# Reviewing a minibinder for an archaeal polymerase/histidinol phosphatase domain protein

Target sequence: MRALRPLKIDLHVHTRFSRDSKTTLEDVILYAKMRKLDGVAITDHDTVEGAEALSREDTGLIIIPGIEVSTRRGHILGLNVTTPIPKGLDPAEAVDRIHEAGGISVAAHPLAVYKGGLSMRSLSALKLDAVEVVNSSVLPFSLLTFLNRRLSRKLGLPQTGGSDSHVPEAIGLAYTIIYAESDVDDIIESIRKGATVPEGEPIPFRLRLKKLREG

Starting design: DDDDDDDDDDDDSDFARMLAAFLRFVKQLRKLLKDDDDDFDDDDPDLDEFYKELRIFEFLVKYFISKGINILF

Predicted structure:
Amino acid sequence: MRALRPLKIDLHVHTRFSRDSKTTLEDVILYAKMRKLDGVAITDHDTVEGAEALSREDTGLIIIPGIEVSTRRGHILGLNVTTPIPKGLDPAEAVDRIHEAGGISVAAHPLAVYKGGLSMRSLSALKLDAVEVVNSSVLPFSLLTFLNRRLSRKLGLPQTGGSDSHVPEAIGLAYTIIYAESDVDDIIESIRKGATVPEGEPIPFRLRLKKLREG
Amino acid sequence: DDDDDDDDDDDDSDFARMLAAFLRFVKQLRKLLKDDDDDFDDDDPDLDEFYKELRIFEFLVKYFISKGINILF
């Protein structure tokens, strides 16, 4: 059996299409290449427009269309989602909508309830495809990463990583190594199968202050 | 956890509510870490380092909240 090429993809990136990020699409391309990523998932809050806009560009990167859905109980990433999903749904309905759109559902930074992470109780009732265990924006980073790795193993779910970047400099601080061919459909299937290794580091405190000043 | 007896809010207490929510989150993390304590083995991360990280995190958030700065959100 031949080993697939490891792809380095930041699965959680916000752009200026999120109200709390000013990162331009040009910034995404520049910083993803500088970090030597193979791709990014664009997961703006409650919109697919950022991913749609970036997909029209000749980037040289794998662009995974996505959305971070704000449910009644917290955030869920939809990866490979190109159609809008309303905010404010029950989490189970949001998961169903992501799957109906042909995407996969990932619990975004669970246990970090202060930033919209799903609680353990909410997670156990959902048919999620993966758990984001490494997220550069969470505090406390090491403890939450440890707890979420244990949570994902307890649930029997694949693990992902992403920066949750809202400033350009944070792009690629966390990512997922995905063993797949370079097309989006194969990448999504490899995540479903757990052929992933999340890695990353926390956002430096200076970048957190930059985000607060810029809004 | 019954929320009926916490609904008096006549004071100017957005700060107080934020601090209380933060302290509940820290308490939750301590509980999760304590519940996993007996399952640690030699290959697990140093438990003392997690408790240290949590103390530093609690101090920093309290400090910045006292300055009107929410580094969490």

The target is an archaeal protein containing a polymerase/histidinol phosphatase N-terminal domain. The site centres on its helix carrying Leu143, Phe146, Leu147 and Arg150, flanked by loop residues Ala112, Tyr114, Leu139 and Pro140, with Phe205 to one side. The 73-residue binder meets this largely hydrophobic surface with two helices, the acidic loop between them and its C-terminal tail.

Every structure and outcome here is computed, and none is measured. Each variant is built on, and compared with, the best design so far, called the working design. All mutations are in the binder.

## 1. E53R + I69Q

Binder Glu53, in the second helix, lies against target Pro140 and Ser142 and hydrogen-bonds to the backbone of Phe141, Ser142 and Leu143. Ile69, in the tail, grazes target Leu212.

The variant is expected to be a far weaker binder, and no reliable pose emerges. Glu53 appears to cap the start of a target helix, where exposed backbone NH groups suit a carboxylate. Arginine cannot accept those bonds, although Gln69 may share the blame.

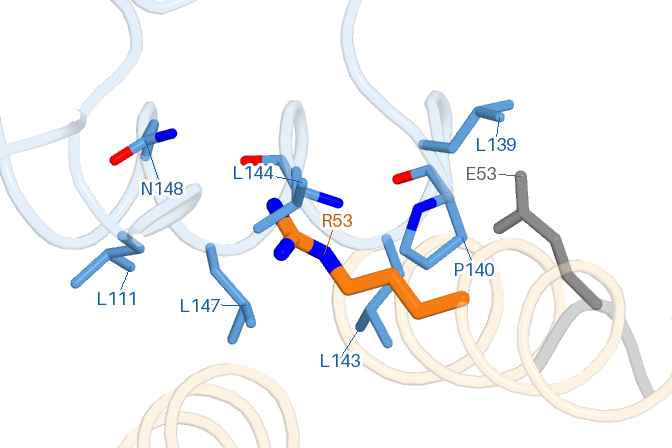
E53R near target Pro140, Leu143 and Leu144, laid onto the earlier pose, with the old side chain gray, the new one orange and the target blue. These views use one predicted model apiece and draw its polar contacts as dashes; only those that persist from model to model count as bonds in the text.

## 2. L33F + I71L

Leu33, in the binder's first helix, rests on target Leu143, and Ile71, in the tail, on Phe205.

A far weaker binder is expected, with no dependable placement on the target. Both mutations preserve hydrophobicity, so shape is the likelier problem. A ring may crowd Leu143, but the two effects cannot be separated.

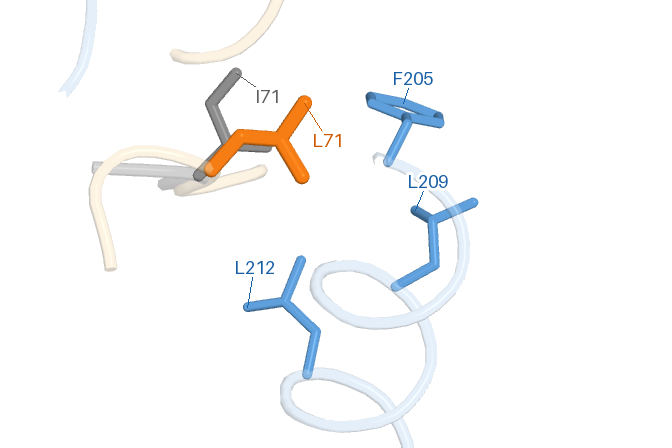
I71L beside target Phe205, Leu209 and Leu212.

## 3. F25L + P45I

Binder Phe25, in the first helix, touches target Ala112, Tyr114, Pro140 and Leu144. Pro45, in the connecting loop, has no lasting target contact.

This pair is expected to make a much weaker binder, and its pose is uncertain. Leucine may fit the ring's space poorly, or losing proline may loosen the loop.

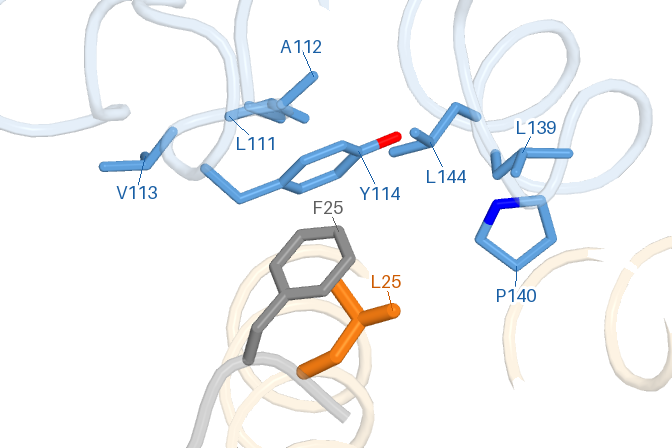
F25L among target Ala112, Tyr114, Pro140 and Leu144.

## 4. F25I

Here the binder's Phe25, which bridges target Ala112 and Tyr114 to Pro140 and Leu144, changes alone.

The variant is expected to be about as strong a binder, and the working design stays. The pose shifts, placing Ile25 on target Leu143 and Leu144. Binder Met18 and Phe57 gain Tyr114, while Leu29 loses Pro140, Leu33 loses Leu143 and Phe40 loses Phe146. These exchanges apparently balance, so a ring at position 25 is not indispensable.

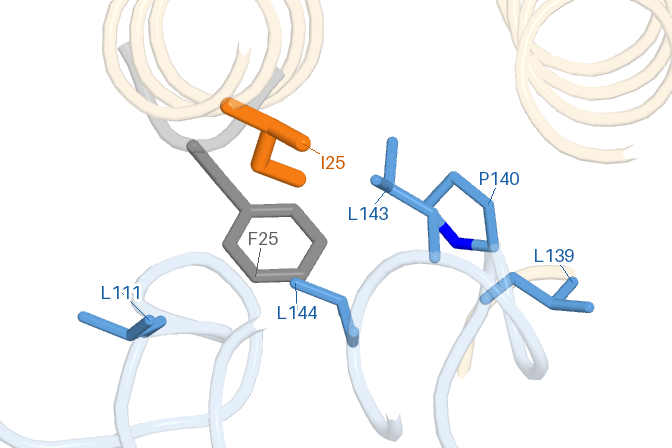
F25I near target Pro140, Leu143 and Leu144, with the old binder laid onto the new pose.

## 5. L29F + F73M

Leu29, in the binder's first helix, covers target Pro140 and Leu143. The terminal Phe73 leans on target Tyr114.

The expectation is a weaker binder, without a trustworthy pose. Phenylalanine may be too bulky at this central position, though the lost terminal ring could also contribute.

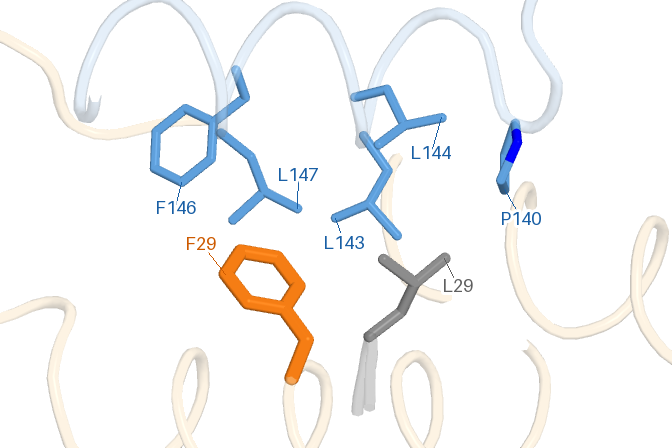
L29F beside target Pro140, Leu143 and Leu144.

## 6. E53L + I71D

Binder Glu53 bonds to the backbone at the start of the target helix, and Ile71 sits on target Phe205.

This variant is expected to be a weaker binder. In a shifted pose, Leu53 only brushes target Leu143 and Asp71 lies against Lys211 and Leu212. Binder Phe25 leaves Ala112 and Tyr114, and Leu32 leaves Leu147. New contacts, including binder Tyr51 on Met120, seemingly cannot make up for these losses and the missing cap.

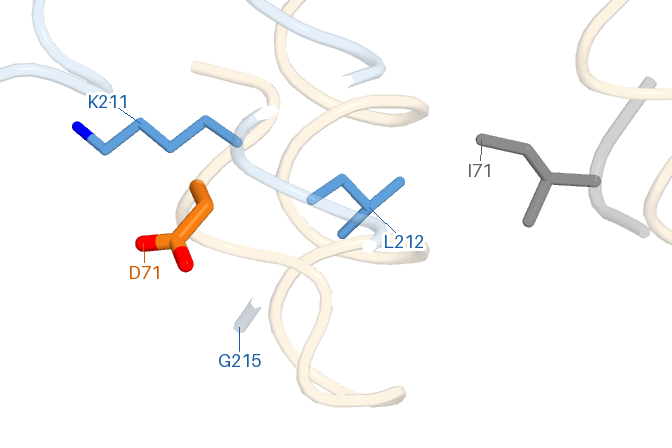
I71D near target Lys211 and Leu212, with the old binder laid onto the new pose.

## 7. D36S + E53V

Asp36, at the end of the binder's first helix, lies against target Arg150. Glu53 supplies the helix cap.

A weaker binder is expected from this pair. Ser36 scarcely reaches target Phe146 and Arg150, while Val53 keeps the Pro140 contact without the hydrogen bonds. Packing alone probably cannot replace the cap, though removing an acid beside Arg150 may also matter.

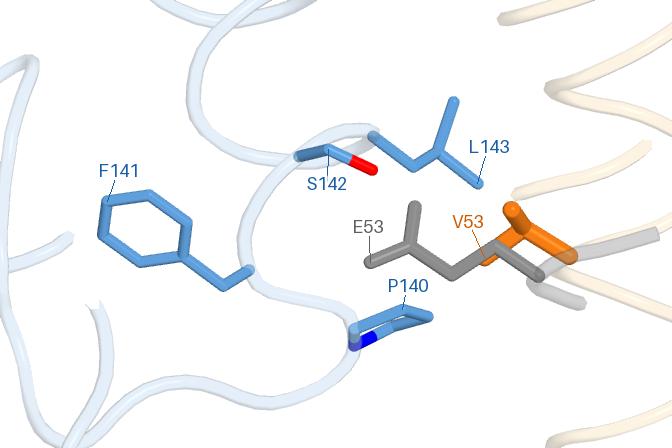
E53V beside target Pro140, Phe141, Ser142 and Leu143.

## 8. F50L

Phe50, in the binder's second helix, meets target Ser142, Leu143 and Phe146.

The variant is expected to be a stronger binder, and F50L enters the working design. Leu50 keeps the same partners. Binder Leu33 and Asp44 now reach Phe146, and Asp39 gains a backbone hydrogen bond with Arg150. The smaller side chain probably lets its neighbours settle closer to the target helix.

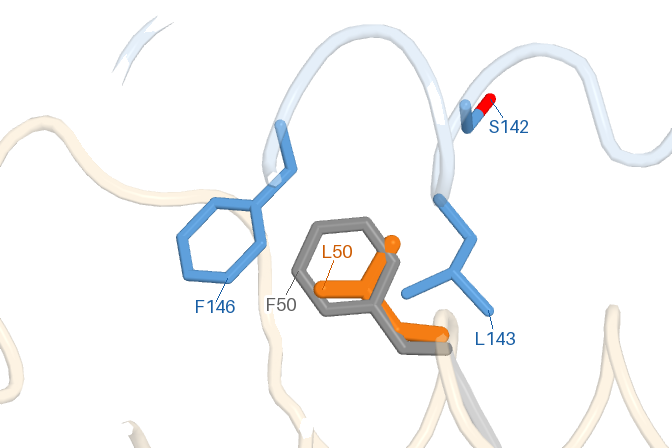
F50L against target Ser142, Leu143 and Phe146.

## 9. L72Y

In the binder's tail, Leu72 touches target Tyr114 and Leu139.

Expected binding strength is essentially unchanged, so leucine stays. Tyr72 keeps Tyr114 but not Leu139. Binder Phe22 gains Tyr114, while Ile71 loses Phe205. The larger ring seems to redistribute packing without improving it.

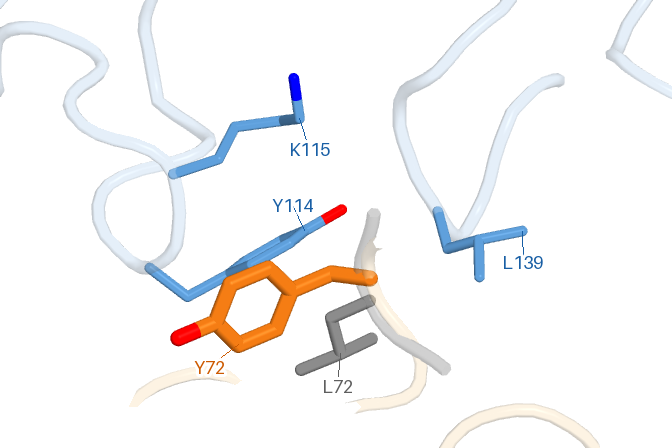
L72Y near target Tyr114, Lys115 and Leu139.

## 10. E53M

Binder Glu53, hydrogen-bonded to the backbone of target Phe141, Ser142 and Leu143, is now replaced on its own.

The result is expected to be a far weaker binder, with no convincing pose. Methionine has similar reach but no carboxylate. This isolated mutation supports the inference that position 53 matters for its capping chemistry, which hydrophobic bulk cannot supply.

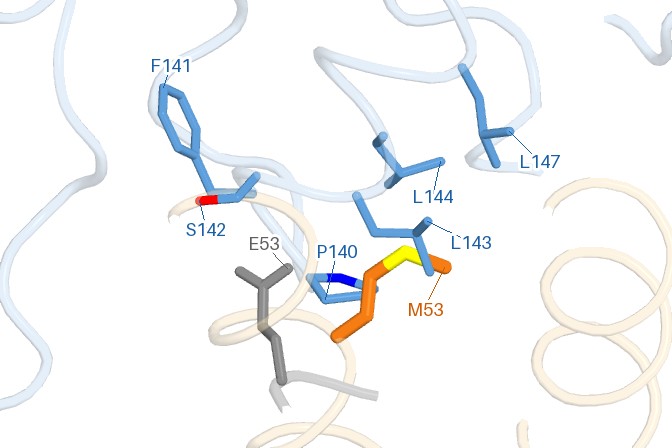
E53M near target Pro140, Phe141, Ser142 and Leu143, laid onto the earlier pose.

## 11. Q28M

Gln28, in the binder's first helix, makes only glancing contact with target Val113.

With methionine, the design is expected to be a stronger binder, and Q28M is carried forward. Met28 settles on target Leu111 and binder Phe25 gains Val113, although Asp36 loses a salt bridge with Arg150. A flexible nonpolar side chain plausibly suits this hydrophobic loop better than an amide.

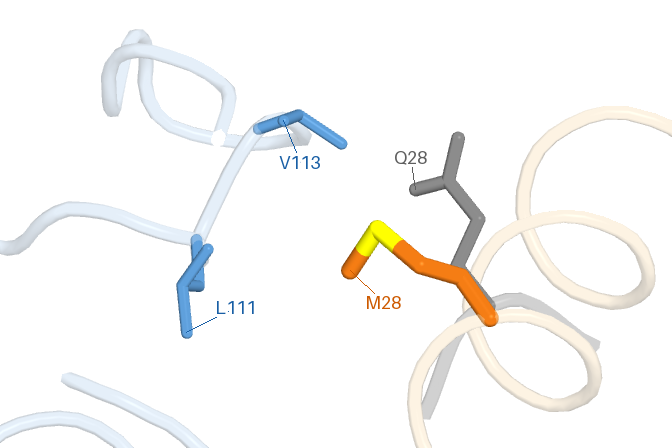
Q28M beside target Leu111 and Val113.

## 12. L54F + N70Q

Leu54, in the binder's second helix, contacts target Leu143. Asn70, in the tail, skims Leu212.

This combination is expected to be a much weaker binder. Both new residues keep their partners, binder Leu33 loses Phe146, and Glu53 gains a hydrogen bond to Ser142. Crowding around Leu143 is possible, but these modest changes do not explain so large a drop.

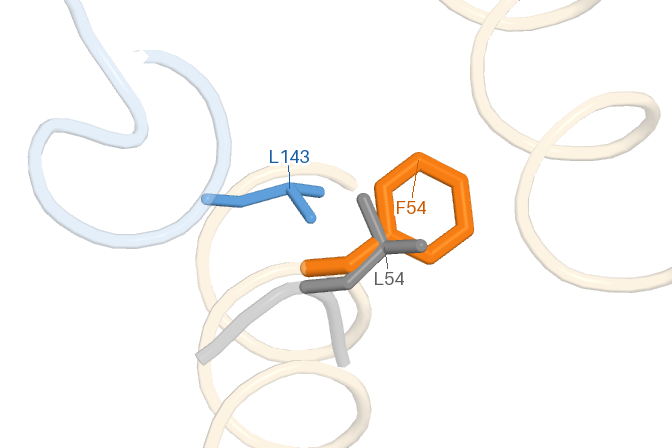
L54F against target Leu143.

## 13. L32V + E53Y

In the working design, first-helix Leu32 spans target Leu111, Met120 and Leu147, while Glu53 caps the target helix.

The variant is expected to be a far weaker binder and has no reliable pose. Losing the carboxylate could be enough, as E53M suggests, and the shorter valine may add to the cost.

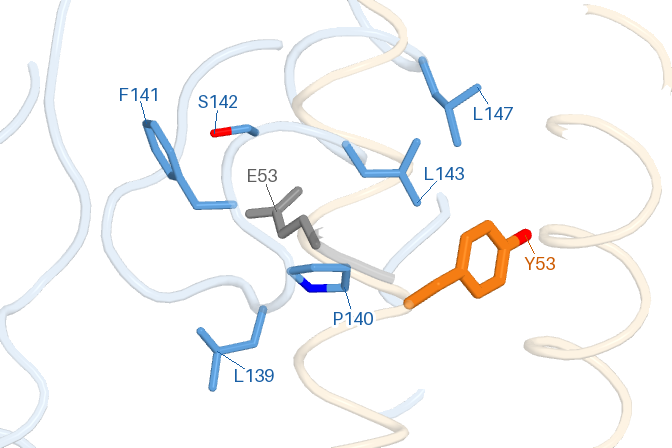
E53Y near target Pro140, Phe141, Ser142 and Leu143, laid onto the earlier pose.

## 14. I69L

Binder Ile69 sits at the edge of the interface, just touching target Leu212.

Neither a stronger nor a weaker binder is expected, and the mutation is not kept. Leu69 is equally peripheral, which probably explains the tolerance. Elsewhere, binder Asp36 regains its Arg150 salt bridge, while Met28 loses Leu111 and Leu32 loses Met120.

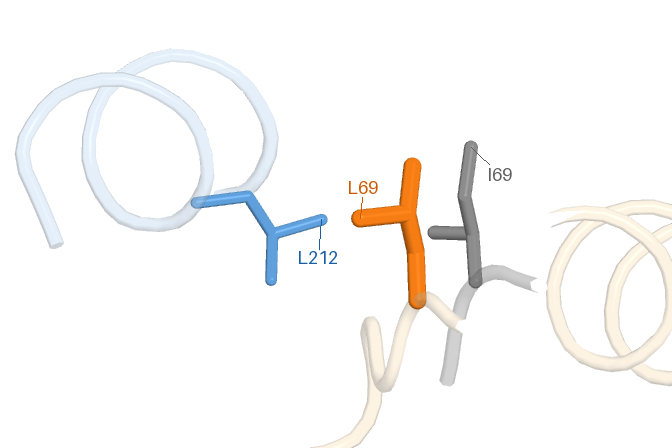
I69L beside target Leu212.

## 15. F25V + L54I

Binder Phe25 now lies across target Ala112, Val113 and Tyr114, and Leu54 rests on Leu143.

Together, the mutations are expected to give a far weaker binder. Val25 retains only Tyr114, while Ile54 still meets Leu143. Valine may be too small, and branching near the backbone may hinder Ile54. Since isoleucine was tolerated at position 25 earlier, ring loss alone is an incomplete explanation.

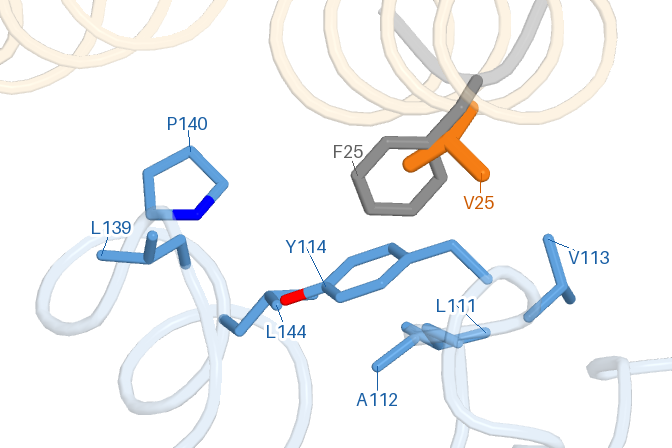
F25V near target Ala112, Val113 and Tyr114.

## 16. L32V + F73Y

Binder Leu32 reaches target Leu111, Met120 and Leu147. Phe73 lies on Leu212 in the working design.

The pair is expected to be a weaker binder. Val32 holds only Leu147, and Tyr73 hardly meets Leu212. Valine seems too short to span its patch, though the tail mutation may contribute.

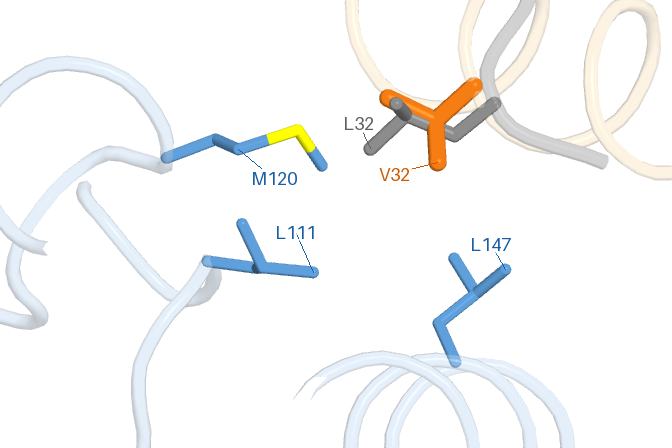
L32V among target Leu111, Met120 and Leu147.

## 17. D36W + F73I

Binder Asp36 lies against target Arg150 and forms a salt bridge with Lys154. Phe73 contacts Leu212.

This variant is expected to be a stronger binder, and both mutations join the working design. Trp36 spreads over target Met120, Leu147, Arg150, Leu151 and Lys154, and binder Asp41 gains a salt bridge with Arg150. Ile73 only grazes Arg208 and Leu212. The indole plausibly helps by covering nonpolar surface, including the stems of the basic side chains, but neither mutation is tested alone.

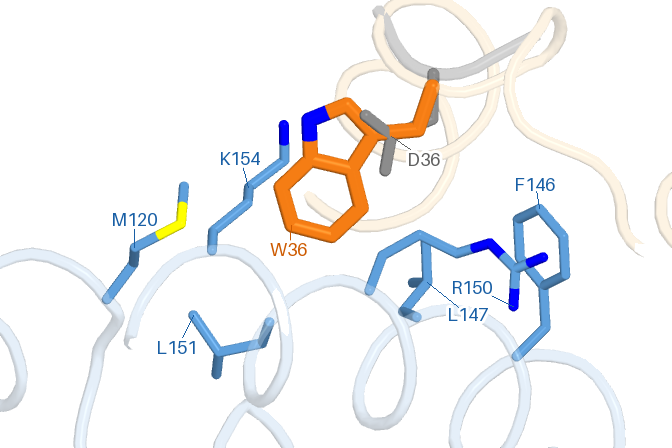
D36W among target Met120, Leu147, Arg150, Leu151 and Lys154.

## 18. D43Q

Asp43, in the binder's connecting loop, has no persistent target contact.

An equally strong binder is expected, so the working design stands. Gln43 also stays clear of the target, suggesting that this particular charge contributes little.

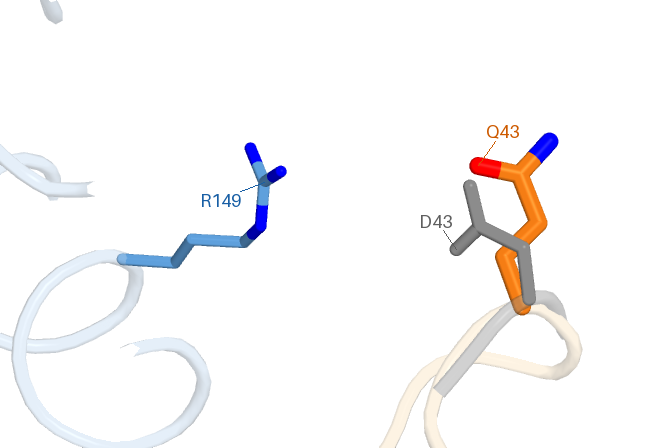
D43Q with target Arg149.

## What the target wants

The best design carries Q28M + D36W + F50L + F73I. It has a confidently modelled interface and is expected to be a far stronger binder than the starting design.

Final design: DDDDDDDDDDDDSDFARMLAAFLRFVKMLRKLLKDWDDDFDDDDPDLDELYKELRIFEFLVKYFISKGINILI

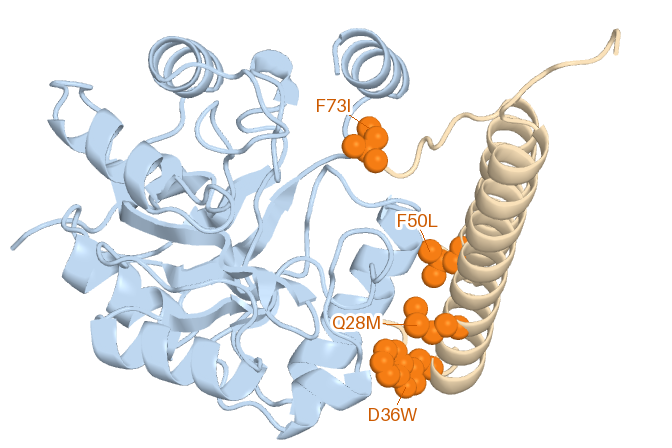
The final complex, with the target pale blue, the binder pale orange and the side chains that differ from the start as orange spheres.

The predictions most clearly favor glutamate at binder position 53, capping the backbone of target Phe141 through Leu143. Every variant replacing it is expected to be a weaker binder.

Around target Leu143, they favor leucines at binder positions 29, 33, 50 and 54. Phenylalanine looks best avoided here, although only position 50 is tested alone.

Along the first helix, they favor nonpolar side chains with reach: Met28 on target Leu111, Leu32 spanning Leu111, Met120 and Leu147, and probably Trp36 extending to Leu151. Phe25 covers target Ala112 through Tyr114, and isoleucine is tolerated there with a shifted pose. Valine at 25 or 32 appears only in pairs predicted to bind more weakly.

In the final model, binder Asp41 and Asp44 pair with target Arg150, and Asp41 also with Arg153. Binder Phe40 rests on Phe146, Phe57 on Leu139 and Pro140, and Phe64 on Phe205, though none of these five binder residues is mutated. The tail adds Ile71 on Phe205 and Leu72 on Tyr114 and Leu139. The single mutations at binder positions 43, 69 and 72 bring no predicted gain.